# An antibody Fv against a DUF5615 domain-containing protein

The target, a DUF5615 domain-containing protein from a Chloroflexota bacterium: MPLALLCDEHIDYDIIVGLVGQGIDAVSAQQIGLAATDDALILAEARRLGRVIYTGDDDYLLLNSSGILHPGIFYHHPLKYSIGQAIDAVATACQVLSAEEMANRVEFL

The starting Fv, numbered sequentially along each chain: VH: DVQLQESGPSLVKPSQTLSLTCSVTGDSIRNYHWSWIRKFPGNRLEYMGFVSYSGATYYNPSLKSRISITRDTSKNQYYLDLNSVTTEDTATYYCANSKGPYWGQGTLVTVSA VL: DIVLTQSPATLSVTPGNSVSLSCRASQSIEGVLHWYQQKSHESPRLLIKYGKGLLSGIPSRFSGSGSGTDFTLSINSVETEDFGMYFCQQVFTQNHTFGGGTKLEIK

Backbone model:
Amino acid sequence: MPLALLCDEHIDYDIIVGLVGQGIDAVSAQQIGLAATDDALILAEARRLGRVIYTGDDDYLLLNSSGILHPGIFYHHPLKYSIGQAIDAVATACQVLSAEEMANRVEFL
Amino acid sequence: DVQLQESGPSLVKPSQTLSLTCSVTGDSIRNYHWSWIRKFPGNRLEYMGFVSYSGATYYNPSLKSRISITRDTSKNQYYLDLNSVTTEDTATYYCANSKGPYWGQGTLVTVSA
Amino acid sequence: DIVLTQSPATLSVTPGNSVSLSCRASQSIEGVLHWYQQKSHESPRLLIKYGKGLLSGIPSRFSGSGSGTDFTLSINSVETEDFGMYFCQQVFTQNHTFGGGTKLEIK
Repeated sequence: MPLALLCDEHIDYDIIVGLVGQGIDAVSAQQIGLAATDDALILAEARRLGRVIYTGDDDYLLLNSSGILHPGIFYHHPLKYSIGQAIDAVATACQVLSAEEMANRVEFL
Repeated sequence: DVQLQESGPSLVKPSQTLSLTCSVTGDSIRNYHWSWIRKFPGNRLEYMGFVSYSGATYYNPSLKSRISITRDTSKNQYYLDLNSVTTEDTATYYCANSKGPYWGQGTLVTVSA
Repeated sequence: DIVLTQSPATLSVTPGNSVSLSCRASQSIEGVLHWYQQKSHESPRLLIKYGKGLLSGIPSRFSGSGSGTDFTLSINSVETEDFGMYFCQQVFTQNHTFGGGTKLEIK
């Protein structure tokens, strides 16, 4: 089963639409009522939902190194990819990696 | 570099609305989450709330429906309105980006008859 | 609300000595605690995010440790510019709270 995603508030909506179009279960924090929600609470909700977090926000790297548990983080710098490149990279990671492999791990895309 | 500056009245009468502006330079406010924090006499800090990147808000329950935080992306400003003030709202008010590190210098607001 | 208790309220130290400041939470906040410094007539300065994450530009003599309910800010070899107020803040819940502060002063 491909990994499901909880996308950070700053992820371009066109990326989320493209991921859904490729069959990835991706939602944004805003779509599930987590707008104006702190990163630690977003991590807690991701744990409850079993969703890997997709983000370009360095704060999630600090949260990971602090030892806070999570289902996994996909990270790339916001400027690294075009929209199409981001869709391809993220969708591939969702299809190749397992939930077990991603638990409490950062995957740099 | 991002810089923040609070502005507004330094004296407000009880029962009036306290209105403050945070002016931001160096980047667009649509790229960040924005908070208001106040420091009471005696060095107690209180988080008042914030407005997110998408315009959603969170408010400290102790301020309940007295508080409103809004923004104007065309002016690169965000705002605090605190209704029905009392002398207990006397504090130094700070604007800040929610995740750090940028803070304004603070503005003292005194609530007095 | 999560109550943060900072101790001691005042800490007197001779420059060159090392100190530790305590912040205790009324319930577990995992590692989700920030440390600030505030000198007289200045705005708060963020030192450490998420318990251990030292911000860029903050001297390496500052460090954070702890998790759960007990957190420590350590300052190795205190310098004269380090005197002032220190606050902890939890951001584990939406209703952020601050500790009451520790005043670090010259002995």

All structures and effects on binding described here were predicted by computer, not measured in a laboratory.

## CDR1 and CDR2 of both chains

The first variant changed heavy serine 54 to glycine and light tyrosine 50 to aspartate. In the starting design, the initial reference, Ser54 grazed target Gln30 and Ala35, while Tyr50 hydrogen-bonded to target Asp59 and lay against it, Leu62 and Leu63. When the pair was modeled, the complex was greatly destabilized. No reliable pose emerged, perhaps because aspartate removed a ring from the leucines and brought a like charge toward Asp59.

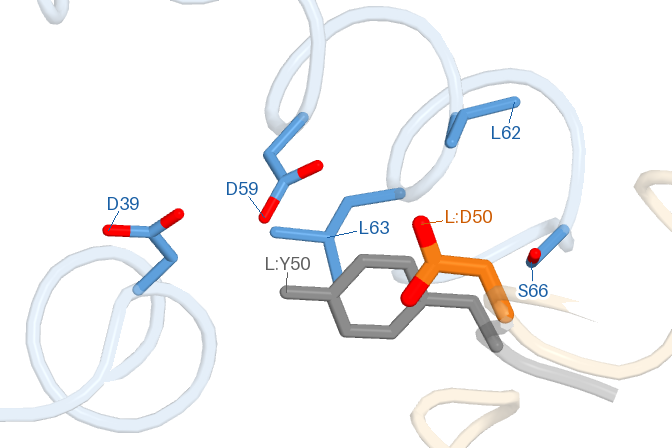
Light tyrosine 50 (gray) to aspartate (orange), overlaid on the reference pose, with target Asp59, Leu62 and Leu63 in blue. The close-ups each come from a single predicted structure, whose polar contacts are dashed; the text counts only contacts that most of the models share.

Next came heavy histidine 33 to arginine and light glutamate 30 to tyrosine. His33 had scarcely reached target Glu9, and Glu30 had formed a salt bridge with target Arg47. If tested, this variant was expected to come out ahead, and it became the reference. Arg33 formed a salt bridge with Glu9 and hydrogen bonds to the target backbone at Ala35 and Thr37. Tyr30 settled against target Gly67 and Ile68, while light Gly31 and Phe92 gained contacts nearby. Charge pairing, new packing or both may have helped.

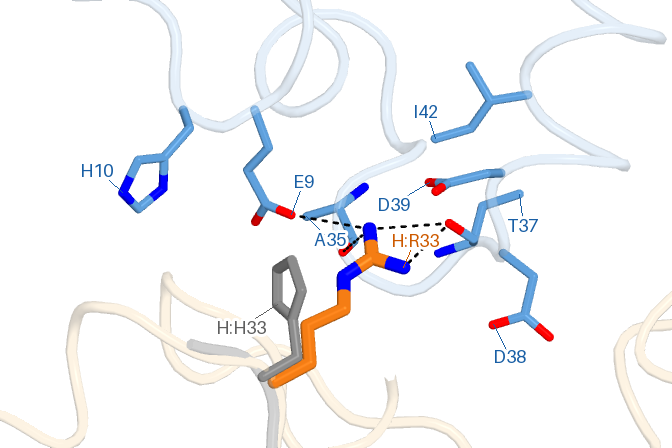
Heavy histidine 33 to arginine, near target Glu9, Ala35 and Thr37.

Heavy arginine 33 to glutamine was then combined with heavy tyrosine 53 to proline, replacing the salt bridge partner of target Glu9 and a ring resting on Glu9 and His10. Built from the reference, this variant was the weaker predicted binder. Gln33 only brushed target Asp38, and Pro53 hardly met Glu9 or His10, suggesting a loss of useful charge and reach.

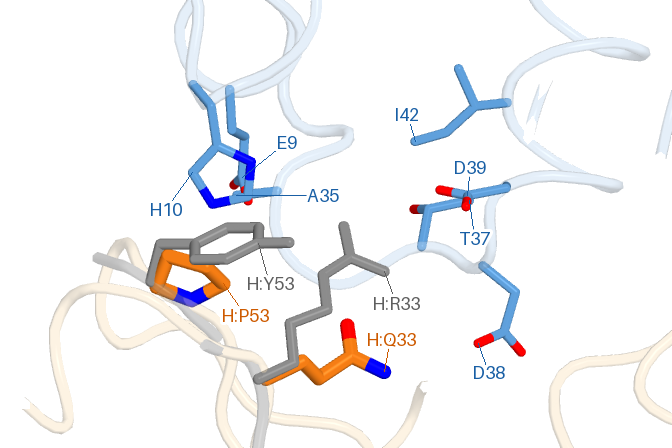
Heavy arginine 33 to glutamine and tyrosine 53 to proline, with target Glu9, His10 and Asp38.

Heavy alanine 56 to methionine and light tyrosine 30 to leucine altered the residues touching target Ala35 and target Gly67 and Ile68, respectively. The changes left the Fv a weaker binder in the prediction. Met56 found no new partner, Leu30 kept only Ile68, and light Phe92 lost its contact with Ile68. Leucine may have covered this loop less well than a flat ring.

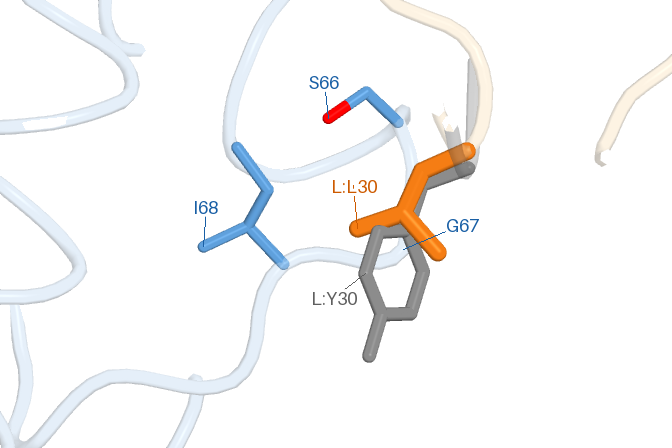
Light tyrosine 30 to leucine, beside target Ser66, Gly67 and Ile68.

Another variant changed heavy tyrosine 58 to lysine and light tyrosine 50 to glutamine. Tyr58 had skimmed target Ala36, and Tyr50 had covered target Asp59, Leu62 and Leu63. When both changes entered the reference, predicted binding declined sharply, and the Fv could not be placed with confidence. A neutral replacement for Tyr50 had now fared like an acidic one, suggesting that the ring mattered, although neither was tried alone.

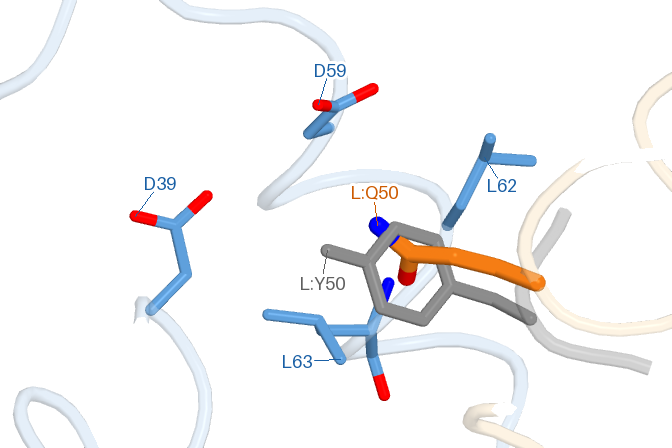
Light tyrosine 50 to glutamine, with target Asp59, Leu62 and Leu63.

## The heavy chain around target Glu9 and His10

Heavy arginine 33 to tyrosine and heavy tyrosine 53 to glycine revisited the salt bridge to target Glu9 and the packing against Glu9 and His10. When these were modeled, the complex was severely destabilized and its arrangement uncertain. A ring at 33 probably could not substitute for a positive charge, and glycine offered no side chain to pack.

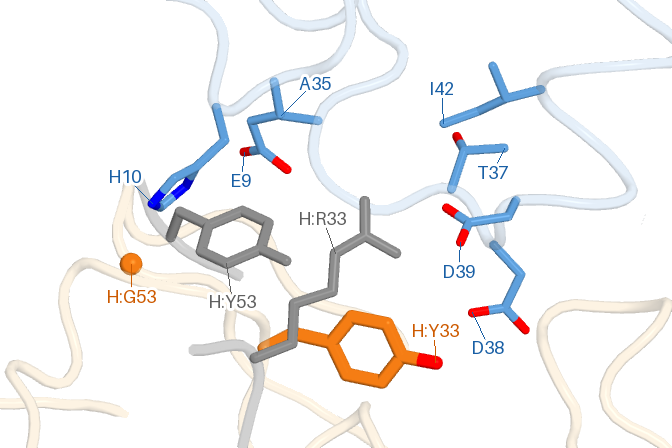
Heavy arginine 33 to tyrosine and tyrosine 53 to glycine, overlaid on the reference pose near target Glu9, His10 and Asp39.

The next changes were heavy arginine 30 to tyrosine and heavy tyrosine 53 to asparagine. Arg30 had no lasting target contact, whereas Tyr53 leaned on target Glu9 and His10. In a test, the variant would be expected to fall behind the reference. Asn53 kept both neighbors and added a hydrogen bond to His10, while heavy Tyr30 remained unengaged, so the contacts did not explain the decline.

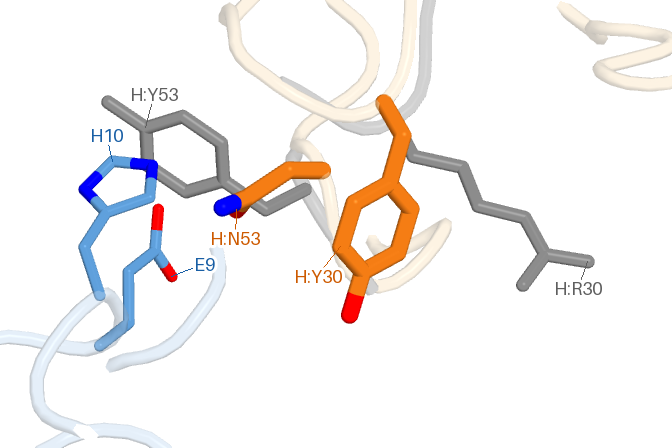
Heavy tyrosine 53 to asparagine and arginine 30 to tyrosine, with target Glu9 and His10.

Heavy tyrosine 53 to methionine was paired with heavy serine 54 to tyrosine. Tyr53 had lain against target Glu9 and His10, with Ser54 at the fringe of Glu9 and Ala35. This variant was the stronger predicted binder and was carried forward as the reference. Met53 preserved the old packing, and Tyr54 spread across target Glu9, Gln30 and Ala35. Heavy Lys99 also gained a salt bridge to target Asp59. The new ring plausibly filled space that serine had left empty, though methionine may have contributed too.

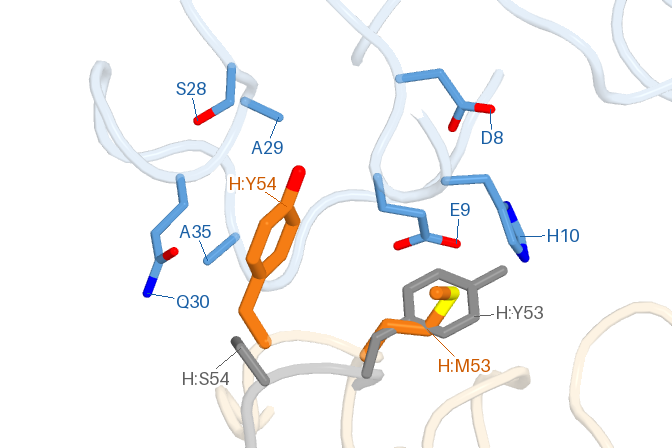
Heavy serine 54 to tyrosine and tyrosine 53 to methionine, among target Glu9, His10, Gln30 and Ala35.

## CDR-L3, CDR-H2 and neighboring loops

Heavy tyrosine 54 to serine removed that ring from target Glu9, Gln30 and Ala35, and came with light glutamine 94 to serine. Gln94 had hydrogen-bonded to the target backbone at Ala36 and Asp38 and nestled against Thr37, Asp38 and Leu41. The pair left the Fv a far weaker predicted binder. Ser54 retained only Gln30, and Ser94 made just glancing contacts. Both serines were probably too short to span the gaps.

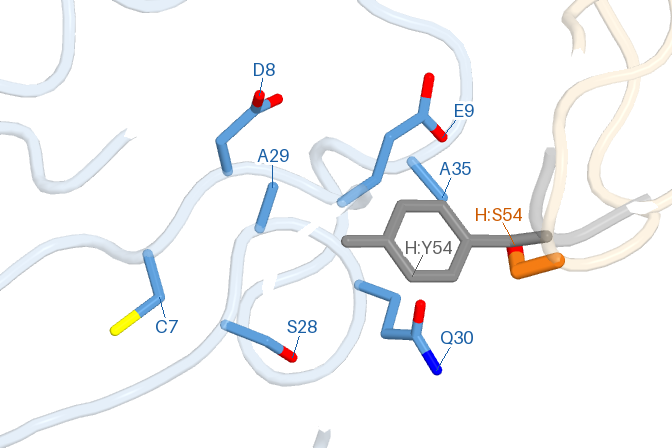
Heavy tyrosine 54 to serine, near target Glu9, Gln30 and Ala35.

Heavy alanine 56 to serine and light phenylalanine 92 to tyrosine each added a hydroxyl. Ala56 had touched target Ala35 and Ala36, and Phe92 had touched target Ile68. When these were introduced, computed binding held about steady, and the reference was kept. Both residues retained their partners, so the hydroxyls seemed tolerated without adding anything.

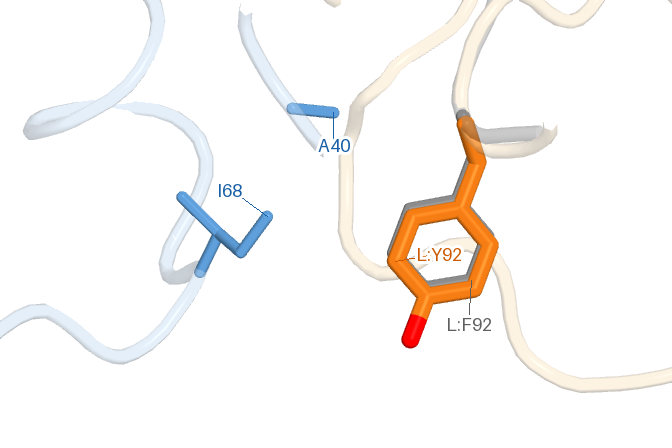
Light phenylalanine 92 to tyrosine, with target Ala40 and Ile68.

Light glutamine 94 to serine returned alongside light histidine 96 to arginine. Both old residues had hydrogen-bonded to target Asp38, with Gln94 holding its backbone. Once modeled, the complex was strongly destabilized. Arg96 made a salt bridge to Asp38, but Ser94 hardly reached the target, and heavy Arg33 lost a salt bridge to target Asp39. The new charge pair apparently could not replace a close fit.

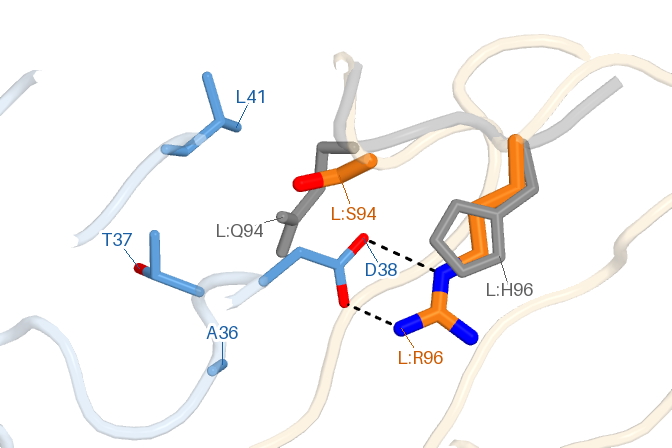
Light glutamine 94 to serine and histidine 96 to arginine, beside target Ala36, Asp38 and Leu41.

Heavy tyrosine 54 to phenylalanine accompanied light glycine 31 to arginine. Tyr54 had contacted target Glu9, Gln30 and Ala35, and Gly31 had shared a backbone hydrogen bond with target Ser66. If tested, this variant was expected to trail the reference. Phe54 lost Ala35, and nearby heavy Ser52 and Ala56 also lost contacts. Arg31 traded the old bond for others to target Leu62 and Ser65. Either the missing hydroxyl or arginine's bulk may have shifted the fit.

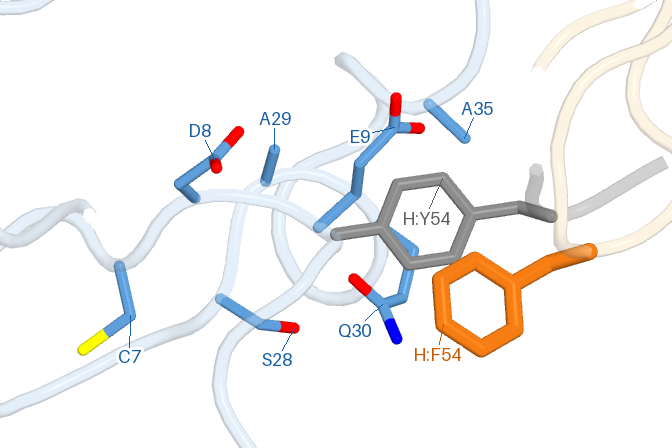
Heavy tyrosine 54 to phenylalanine, with target Glu9, Gln30 and Ala35.

Light glycine 53 to serine and light glutamine 94 to arginine followed. Gly53 had grazed target Leu62, while Gln94 had held the target backbone at Ala36 and Asp38. The resulting variant was predicted to be much the weaker binder, with no dependable pose. Arginine may have been too long for the site, and its side chain cannot accept hydrogen bonds as glutamine's can, but Ser53 could have shared the blame.

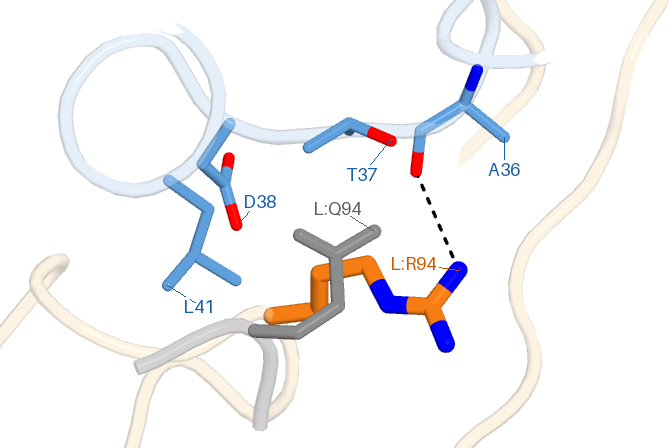
Light glutamine 94 to arginine, near target Ala36, Thr37, Asp38 and Leu41.

Heavy phenylalanine 50 to serine was joined by light valine 91 to isoleucine. Phe50 had pressed against target Ala36, and Val91 had lightly touched target Ala40. These changes left the modeled Fv a much weaker binder. Ser50 made no consistent contact, and Ile91 stayed marginal. Losing the nonpolar cover over Ala36 was a plausible cause.

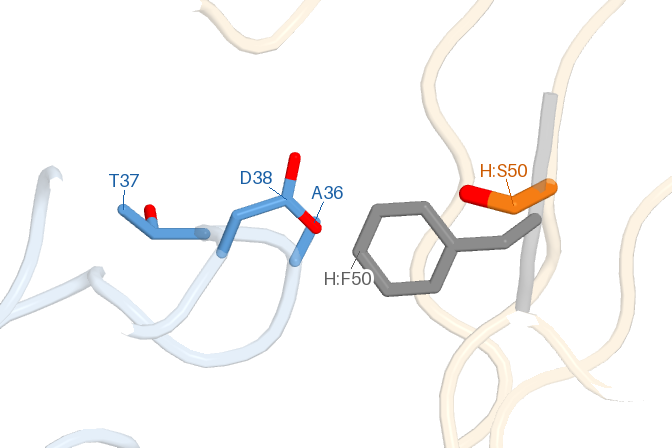
Heavy phenylalanine 50 to serine, beside target Ala36, Thr37 and Asp38.

Light glutamine 94 to leucine and light histidine 96 to tyrosine again replaced the hydrogen-bonding partners of target Asp38. With both introduced, predicted binding fell steeply, and no trustworthy pose was found. Leucine's side chain cannot bond to a backbone, and tyrosine may have crowded the space that histidine had occupied.

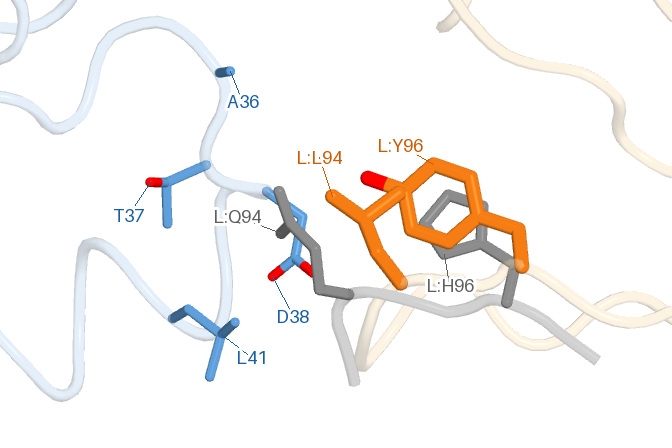
Light glutamine 94 to leucine and histidine 96 to tyrosine, with target Ala36, Asp38 and Leu41.

## The heavy chain at the target's acidic surface

Heavy asparagine 31 to leucine came with heavy arginine 33 to lysine. The Asn31 backbone had hydrogen-bonded to target His10, and Arg33 in this reference bridged target Glu9, Asp38 and Asp39. When the changes were modeled, the complex was destabilized. Leu31 kept the backbone bond, while Lys33 paired with Glu9 and Asp39 and bonded to the target's Thr37 backbone but missed Asp38. Arginine's broader charged group may have spanned the acidic cluster better.

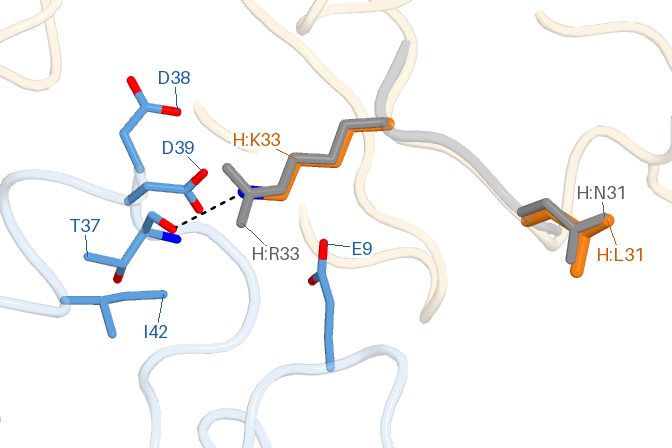
Heavy arginine 33 to lysine and asparagine 31 to leucine, with target Glu9, Asp38 and Asp39.

Heavy methionine 53 to lysine was combined with light threonine 93 to asparagine. Met53 had rested on target Glu9 and His10, and Thr93 had skirted target Asp38 and Leu41. If tested, the variant was expected to land far behind the reference. Lys53 bonded to the Glu9 backbone without forming a salt bridge and lost His10, while heavy Arg33 lost its bridge to target Asp39. Another positive charge may have disturbed the existing pairing, although Asn93 could not be ruled out.

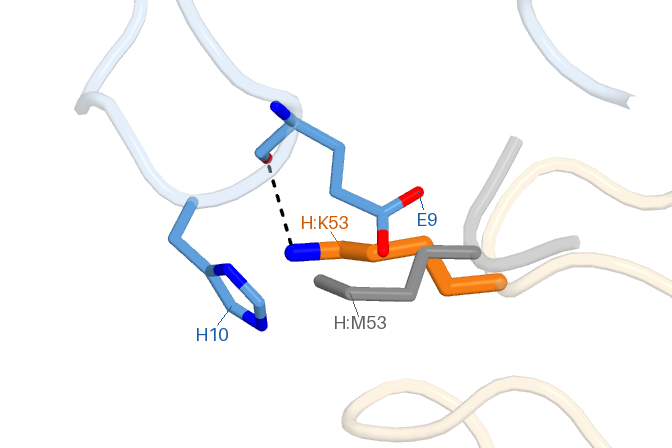
Heavy methionine 53 to lysine, beside target Glu9 and His10.

## The whole interface

The best design carried heavy histidine 33 to arginine, tyrosine 53 to methionine and serine 54 to tyrosine, plus light glutamate 30 to tyrosine. It was predicted to bind far better than the start, with a confidently modeled interface.

Its sequence: VH: DVQLQESGPSLVKPSQTLSLTCSVTGDSIRNYRWSWIRKFPGNRLEYMGFVSMYGATYYNPSLKSRISITRDTSKNQYYLDLNSVTTEDTATYYCANSKGPYWGQGTLVTVSA VL: DIVLTQSPATLSVTPGNSVSLSCRASQSIYGVLHWYQQKSHESPRLLIKYGKGLLSGIPSRFSGSGSGTDFTLSINSVETEDFGMYFCQQVFTQNHTFGGGTKLEIK

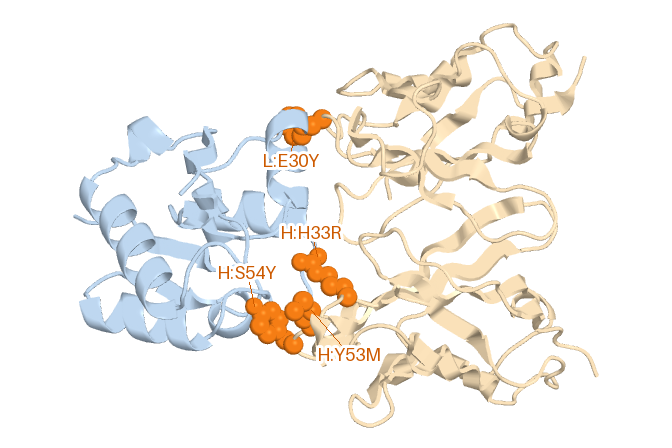
The final complex, with the target pale blue, the Fv pale orange and side chains that differ from the start as orange spheres.

Because changes came in pairs, preferences at single positions remained inferences. On the heavy chain, the predictions favored arginine at 33, facing target Glu9, Asp38 and Asp39, with the unvaried Lys99 meeting Asp39, Asp57 and Asp59. Around these charges they favored substantial uncharged side chains: Phe50 over target Ala36, Met53 against Glu9 and His10, and Tyr54 across Glu9, Gln30 and Ala35. Alanine or serine sufficed at 56.

On the light chain, they favored aromatic rings at 30 and 92 beside target Ile68, and Tyr50 over Leu62 and Leu63, next to the salt bridge from Lys49 to target Asp59. Gln94 and His96 supplied the preferred hydrogen bonds around target Asp38.

The predictions disfavored variants that shrank the packing residues or replaced heavy Arg33, light Gln94 or light His96. Acidic as this surface was, variants adding positive charge at heavy 53 or 58, or light 31, 94 or 96, all fared worse. Charge appeared to help only where the side chain also fitted.